Designing a minibinder against a bacterial RidA family protein

A phenylalanine on a helix of the target, a bacterial RidA family protein, sits next to a proline in a largely nonpolar patch bordered by acidic side chains. An 85-residue minibinder lies across this patch. All structures and outcomes here come from computation, and none has been measured.

The target sequence is MSAKQGFSTADAPQPVGAFSQAVRAGDFIFVAGQGPIDPATGAVVGATIGEQTVKTLQNLATILSAAGASLDDVVKVTAHLADLDHFRAYDDAYRPFFAEPRPVRTTVGSGLIGILVEIDVIAYAPPAGT

The starting binder sequence is SPNVTPDSTPEEKEAYVREKFREFAAVAKAVADGNPEEALFLFEGMVEFFGKRAERKNAGDEAMKERIRREVRRAIEEFERLVLQ

A model of the two together, with the target as the first chain:
């Protein structure tokens, strides 16, 4: 419980700095901020906030799957938008990916380079047998 | 609470899936605001994700999982035809 454990998958974007793709601490999984990046090429996927939101959520789902979890286990979302005027389109594209009860969420405007959206999540996913 | 349960018939589960896909189609079109390639990208992402979630809820029922996959393929093909003509 007190020790944290790193998790990663090659099927999602690799960290480009001194951080982990995901970390488990007890029952919680913390996923690093993800952007709309193709893990195979490093390229930005999608030209619009809607497209980039979908790809970003797919990357988060992929990372959670490697840890034995899914978006259904997410309890908190933090989203960064390059342009807050995109909020409605972002929220509409986001909505199908989370069932009730939806995670709590904060959305803020941020300086992002080359991407329109970046999202990090916390999931509640107790390990099997603990 | 969802409209379907583990005891729902395959037909009831399929009808629920199709209803959700109609909702996603409306959302994808609204967000894309007249851009058919964007609308398709959004719709595919939404139905593929929902399909995988529905398959997980039907673990151990390979026949139902195949029905769900078929509904996903049909929805994407029909949506593509309607928006990319």
């Amino acid at each position: 419980m007190s020790a944290k454990q790193g998790f990663s998958t090659a099927d999602a974007p690799q960290p480009v700095g001194a951080f982990s793709q995901a970390v488990r601490a007890g029952d919680f999984i913390f996923v690093a901020g993800q952007g709309p990046i193709d893990p195979a090429t490093g390229a930005v996927v999608g030209a619009t906030i809607g497209e980039q939101t979908v790809k970003t959520l797919q990357n988060l789902a992929t990372i959670l799957s490697a840890a034995g979890a899914s978006l259904d286990d997410v309890v908190k979302v933090t989203a960064h938008l390059a342009d807050l005027d995109h909020f409605r389109a972002y929220d509409d594209a986001y909505r199908p990916f989370f069932a009730e009860p939806r995670p709590v969420r904060t959305t803020v405007g941020s300086g992002l380079i080359g991407i329109l959206v970046e999202i990090d999540v916390i999931a509640y996913a107790p390990p099997a047998g603990t | 609470s969802p409209n379907v349960t583990p005891d729902s018939t395959p037909e009831e589960k399929e009808a629920y899936v199709r209803e959700k896909f109609r909702e996603f189609a409306a959302v994808a079109k609204a967000v894309a605001d007249g851009n058919p390639e964007e609308a398709l990208f959004l719709f595919e992402g939404m139905v593929e994700f929902f399909g995988k979630r529905a398959e997980r809820k039907n673990a151990g029922d390979e026949a139902m999982k195949e029905r769900i996959r078929r509904e996903v393929r049909r929805a994407i093909e029909e949506f593509e035809r309607l928006v990319l003509q």

That phenylalanine is the target's Phe97. The binder's second helix makes most of the contacts, running from the target's Thr48 and Glu51, past Val54 and Phe97, to Asp72. Its first helix rests on the target's Asp92 and Pro96. Each mutant is made from, and compared with, the incumbent, meaning the best design so far.

Phe24Thr, in the binder's first helix, is about as good a predicted binder as the starting design. Phe24 lies against the target's Pro96, whereas threonine makes no lasting contact. The binder's Val27 leaves the target's Asp92, but its Phe50 now meets Pro96, which may compensate. The incumbent stays.

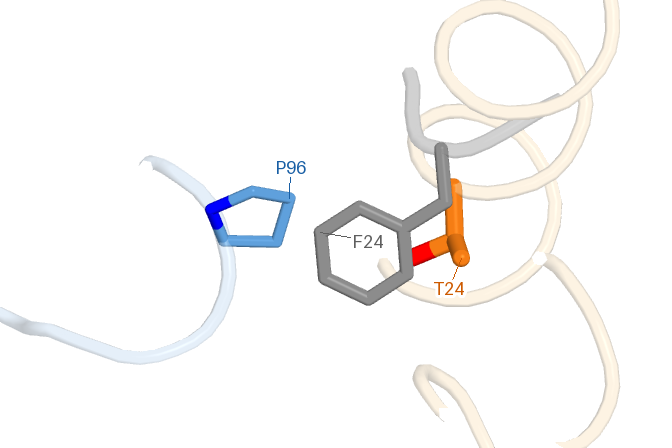
Phe24Thr beside the target's Pro96, with the old side chain gray, the new one orange and target residues blue. These views use one predicted model apiece and draw its polar contacts as dashes; a bond that most other predictions lack is treated as absent in the text.

Gly45Met gives a far poorer predicted binder. The binder's Gly45, in the second helix, only grazes the target's Val54, Gln58 and Phe97, and with methionine there the complex cannot be modelled reliably. Having no side chain probably lets the helix lie close to the target here.

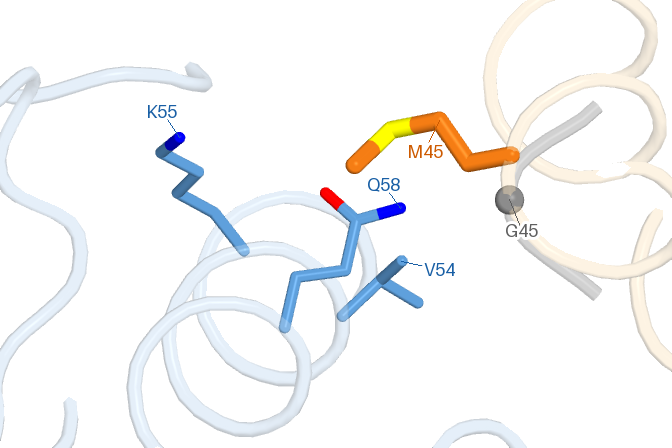
Gly45Met with the target's Val54, Lys55 and Gln58.

Phe24Gly leaves predicted binding essentially unchanged, and the incumbent stands. Position 24 again loses the target's Pro96 while the binder's Phe50 picks it up. The binder's Val27, Met46 and Arg53 also stop packing against the target's Asp92, Ala93 and Asp72, respectively. The ring at position 24 appears dispensable.

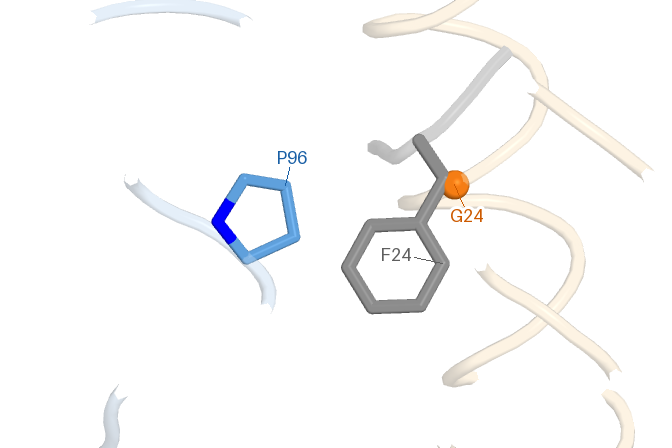
Phe24Gly near the target's Pro96.

With Arg56Leu, the mutant is a much poorer predicted binder. Arg56, on the binder's second helix, forms a salt bridge with the target's Asp72. Leucine is shorter and uncharged and keeps no regular contact with the target, which suggests that the charge pair matters considerably.

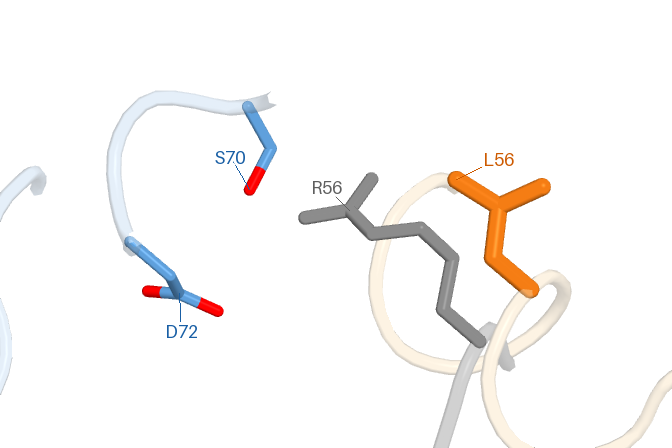
Arg56Leu with the target's Ser70 and Asp72.

Phe41Tyr together with Met46Val makes a far poorer predicted binder. In the incumbent, Phe41 rests on the target's Val45, Glu51 and Val54, and Met46 on Ala93, Pro96 and Phe97. The mutant has no dependable placement. The added hydroxyl may fit badly, or the short, branched valine may leave a gap, but the two effects cannot be separated.

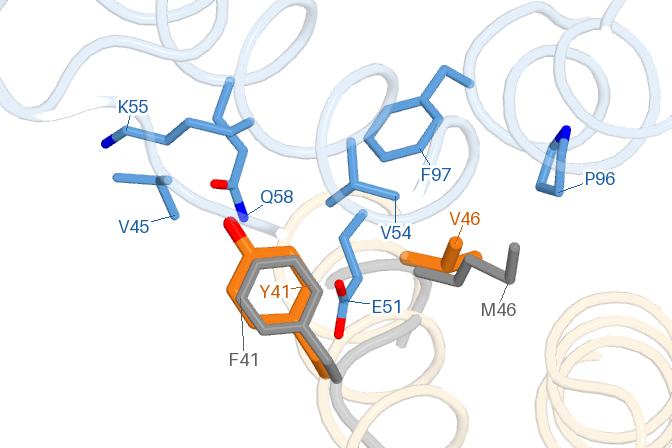
Phe41Tyr and Met46Val with the target's Val45, Glu51, Val54, Lys55, Gln58, Pro96 and Phe97.

Phe24Leu is a better predicted binder and becomes the incumbent. Leucine sits against the target's Pro96 just as phenylalanine does, while the binder's Val27 loses touch with the target's Asp92. A nonpolar side chain suits a proline ring, but these contacts do not explain the gain.

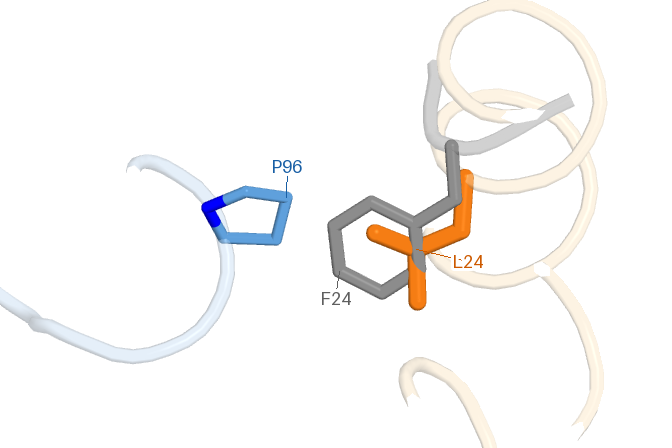
Phe24Leu against the target's Pro96.

Combining Leu42Asn and Gly45Lys yields a much poorer predicted binder. The incumbent's Leu42 covers the target's Gly50, Glu51 and Val54, with Gly45 lying close to Val54, and the mutant finds no reliable pose. One substitution makes a packing residue polar, and the other puts a long, charged chain where there seems to be little room.

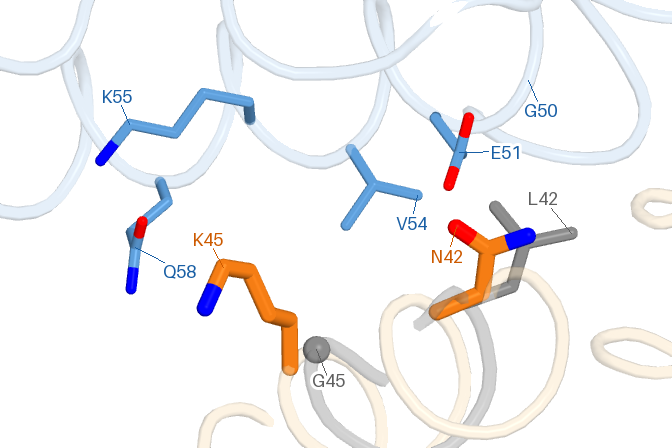
Leu42Asn and Gly45Lys with the target's Gly50, Glu51, Val54, Lys55 and Gln58.

Leu42Asn alone is a poorer predicted binder. Asparagine keeps the target's Val54 but lets go of Gly50 and Glu51. The binder's Val31 gains the target's Ala93, while its Glu38 comes close to the like-charged Glu51. Lost packing and charge repulsion could both contribute. Because this loss is milder than the double mutant's, Gly45Lys evidently does harm of its own.

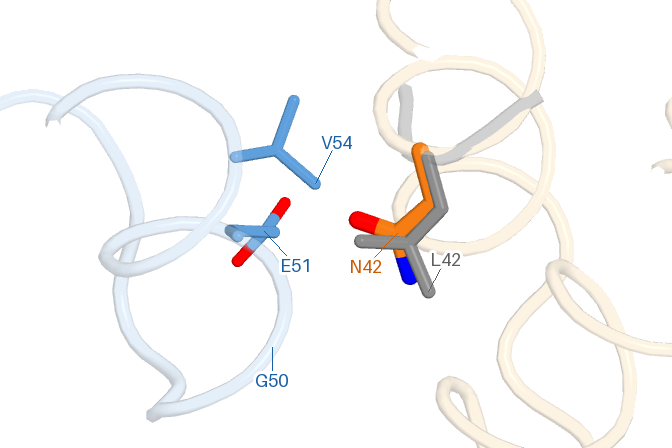
Leu42Asn with the target's Gly50, Glu51 and Val54.

The pair Glu48Ala and Arg56Lys also produces a poorer predicted binder. The binder's position 48 has no persistent target contact as either residue. Lys56 keeps the positive charge, yet loses the salt bridge to the target's Asp72 and merely brushes Ser70. Arginine's longer reach and forked tip may be needed, although an indirect effect of Glu48Ala cannot be excluded.

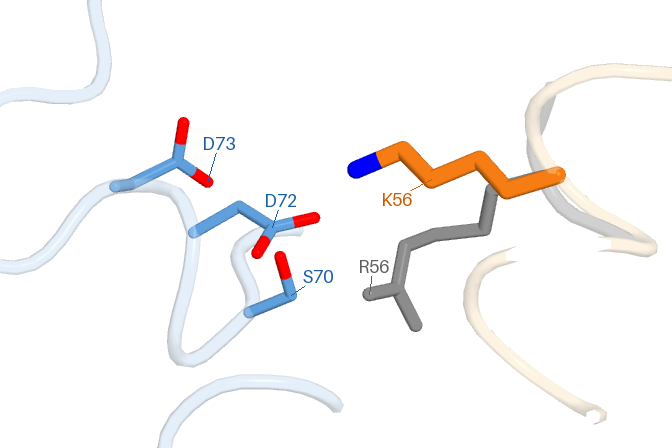
Arg56Lys with the target's Ser70, Asp72 and Asp73.

Phe41Leu with Arg53Phe is a far poorer predicted binder, and no trustworthy complex emerges. Leucine offers less surface than Phe41 to the target's Val45, Glu51 and Val54. Phenylalanine can supply neither Arg53's salt bridge to the target's Asp72 nor its hydrogen bond to the Phe97 backbone. Either substitution, or both, could be responsible.

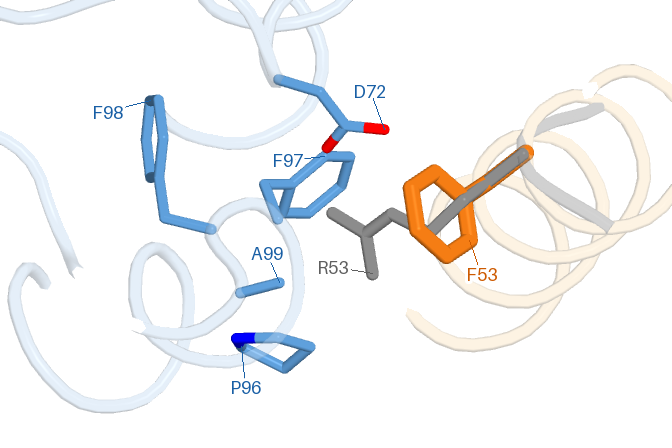
Arg53Phe, laid onto the earlier design's pose, with the target's Asp72, Pro96, Phe97, Phe98 and Ala99.

Leu42Phe results in a much poorer predicted binder. Leucine's packing against the target's Gly50, Glu51 and Val54 gives way to a complex too uncertain to interpret. The rigid ring is probably too large for this spot. Taken with Leu42Asn, this suggests that both size and nonpolar character count here.

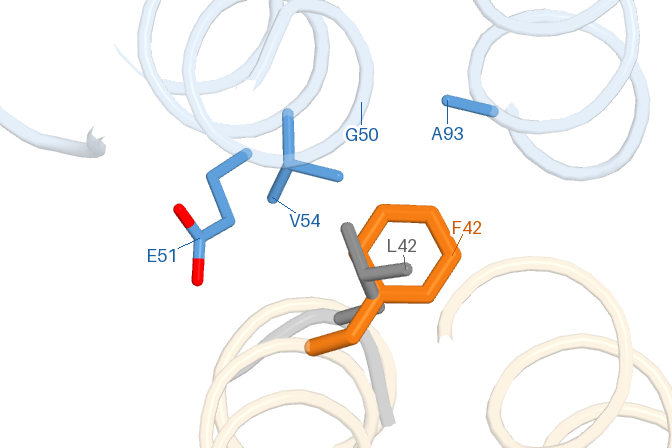
Leu42Phe with the target's Gly50, Glu51, Val54 and Ala93.

Glu38Arg combined with Leu42Phe is likewise a far poorer predicted binder, without a credible pose. The incumbent's Glu38 hydrogen-bonds to the target's Thr48 and packs against it and Glu51. Arginine might in principle pair with Glu51, but it does not rescue Leu42Phe, whose large effect hides whatever Glu38Arg does alone.

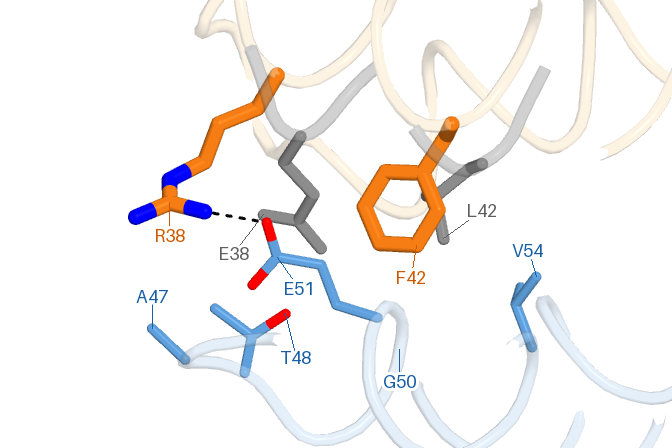
Glu38Arg and Leu42Phe with the target's Ala47, Thr48, Gly50, Glu51 and Val54.

Met46Phe gives a better predicted binder and is carried forward alongside Leu24. Phenylalanine retains methionine's contacts with the target's Ala93, Pro96 and Phe97 and also reaches Val54. The broad ring seems to fill this nonpolar patch more completely, spanning two target helices. The side chain that fits poorly at position 42 is thus favored just one turn along.

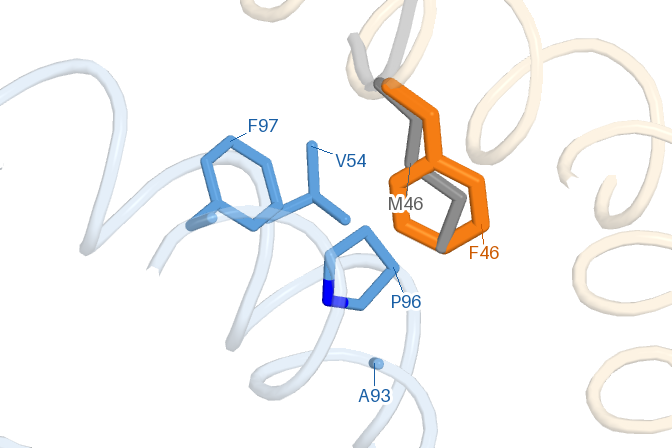
Met46Phe with the target's Val54, Ala93, Pro96 and Phe97.

Leu24Phe together with Phe49His is a better predicted binder, and the mutant becomes the incumbent. The restored Phe24 lies on the target's Pro96, as leucine does. His49 preserves Phe49's packing against the target's Leu71 and Phe97 and adds a hydrogen bond to the Phe97 backbone. The binder's Arg53 gives up its own bond to that backbone and packs against the target's Asp72. A ring that can both pack and hydrogen-bond is a plausible source of the gain, but neither substitution is tested alone in this background.

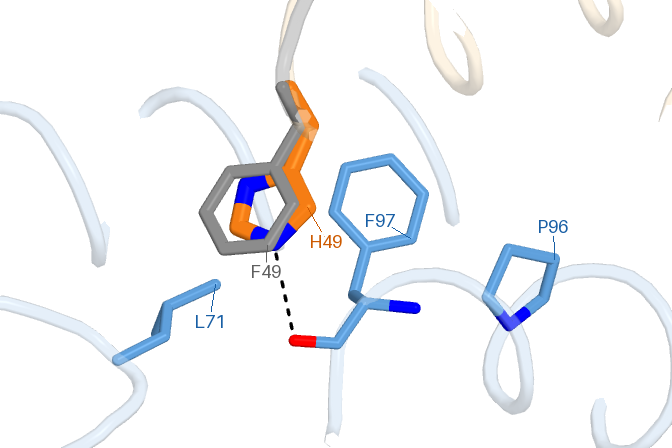
Phe49His with the target's Leu71, Pro96 and Phe97.

Phe46His makes a poorer predicted binder. Histidine still touches the target's Ala93, Pro96 and Phe97, and even hydrogen-bonds to the Ala93 backbone, but it no longer reaches Val54. The binder's Leu42 also loses the target's Glu51. The new bond apparently does not repay the cost of placing a smaller, polar ring on a nonpolar surface.

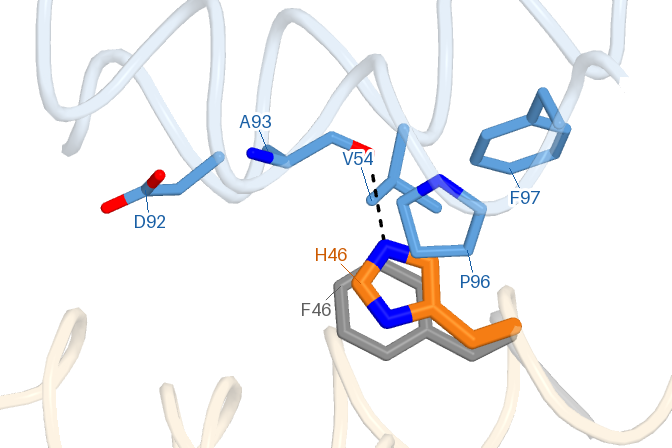
Phe46His with the target's Val54, Asp92, Ala93, Pro96 and Phe97.

With Phe46Lys, the design is a far poorer predicted binder and cannot be placed with any certainty. A flexible, charged chain replaces the ring that covers the target's Val54, Ala93, Pro96 and Phe97. Burying that charge would be costly, which fits the milder loss with histidine.

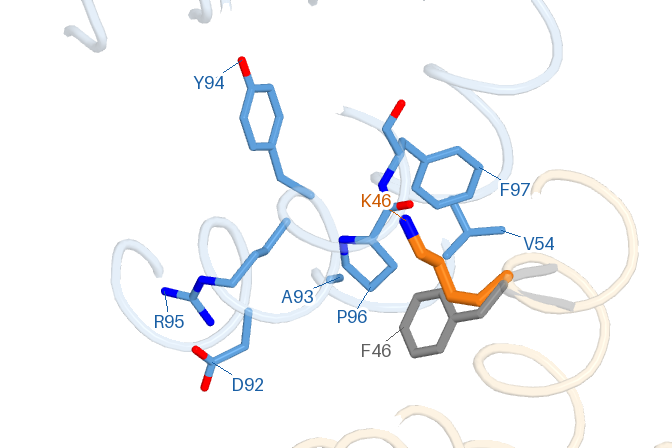
Phe46Lys, laid onto the earlier design's pose, with the target's Val54, Asp92, Ala93, Tyr94, Arg95, Pro96 and Phe97.

Arg56Ile is a poorer predicted binder. The salt bridge to the target's Asp72 disappears, and isoleucine only skims Ser70. Elsewhere, the binder's Ala26 replaces its Val31 against the target's Asp92, and its Phe50 meets Pro96. As with leucine and lysine, losing the bridge accompanies weaker predicted binding, so the incumbent keeps Arg56.

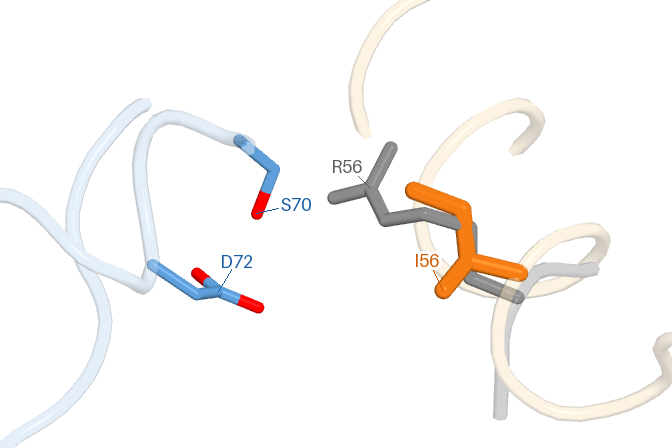
Arg56Ile with the target's Ser70 and Asp72.

The best design overall is the incumbent produced by Leu24Phe and Phe49His. With position 24 back to phenylalanine, it differs from the start only by Met46Phe and Phe49His. It is a far better predicted binder than the starting design, and its interface is modelled with confidence.

Its sequence is SPNVTPDSTPEEKEAYVREKFREFAAVAKAVADGNPEEALFLFEGFVEHFGKRAERKNAGDEAMKERIRREVRRAIEEFERLVLQ

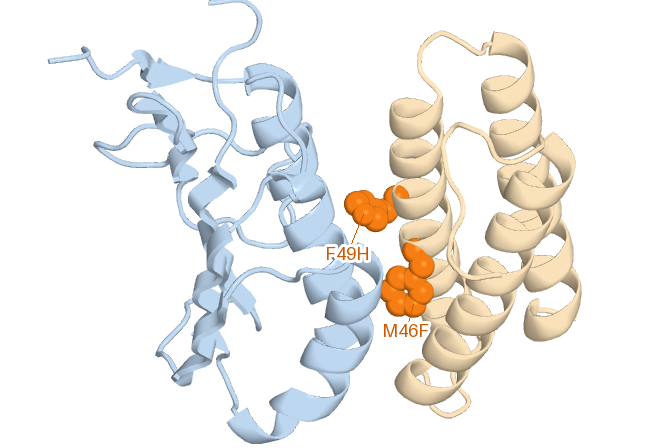
The whole final complex, with the target pale blue, the binder pale orange and the side chains that differ from the start as orange spheres.

For this target, the predictions favor an interface carried by the binder's second helix. They prefer a large nonpolar ring at position 46, over the target's Val54, Ala93, Pro96 and Phe97, with leucine at 42 against Gly50 and Glu51 and glycine at 45 where room appears scarce. Arginine at 56 is favored for its salt bridge to the target's Asp72. Histidine at 49 packs against the target's Leu71 and Phe97 while bonding to the Phe97 backbone, though its benefit is inferred from a double mutant.

The binder's Glu38, Phe41 and Arg53 are sensible to keep for their contacts with the target's Thr48, Val54 and Asp72, respectively, but none is substituted alone. Position 24 in the first helix is tolerant. The predictions argue against long side chains at 45, an aromatic or polar residue at 42, polar or charged residues at 46, and substitutions at 56 that give up the salt bridge.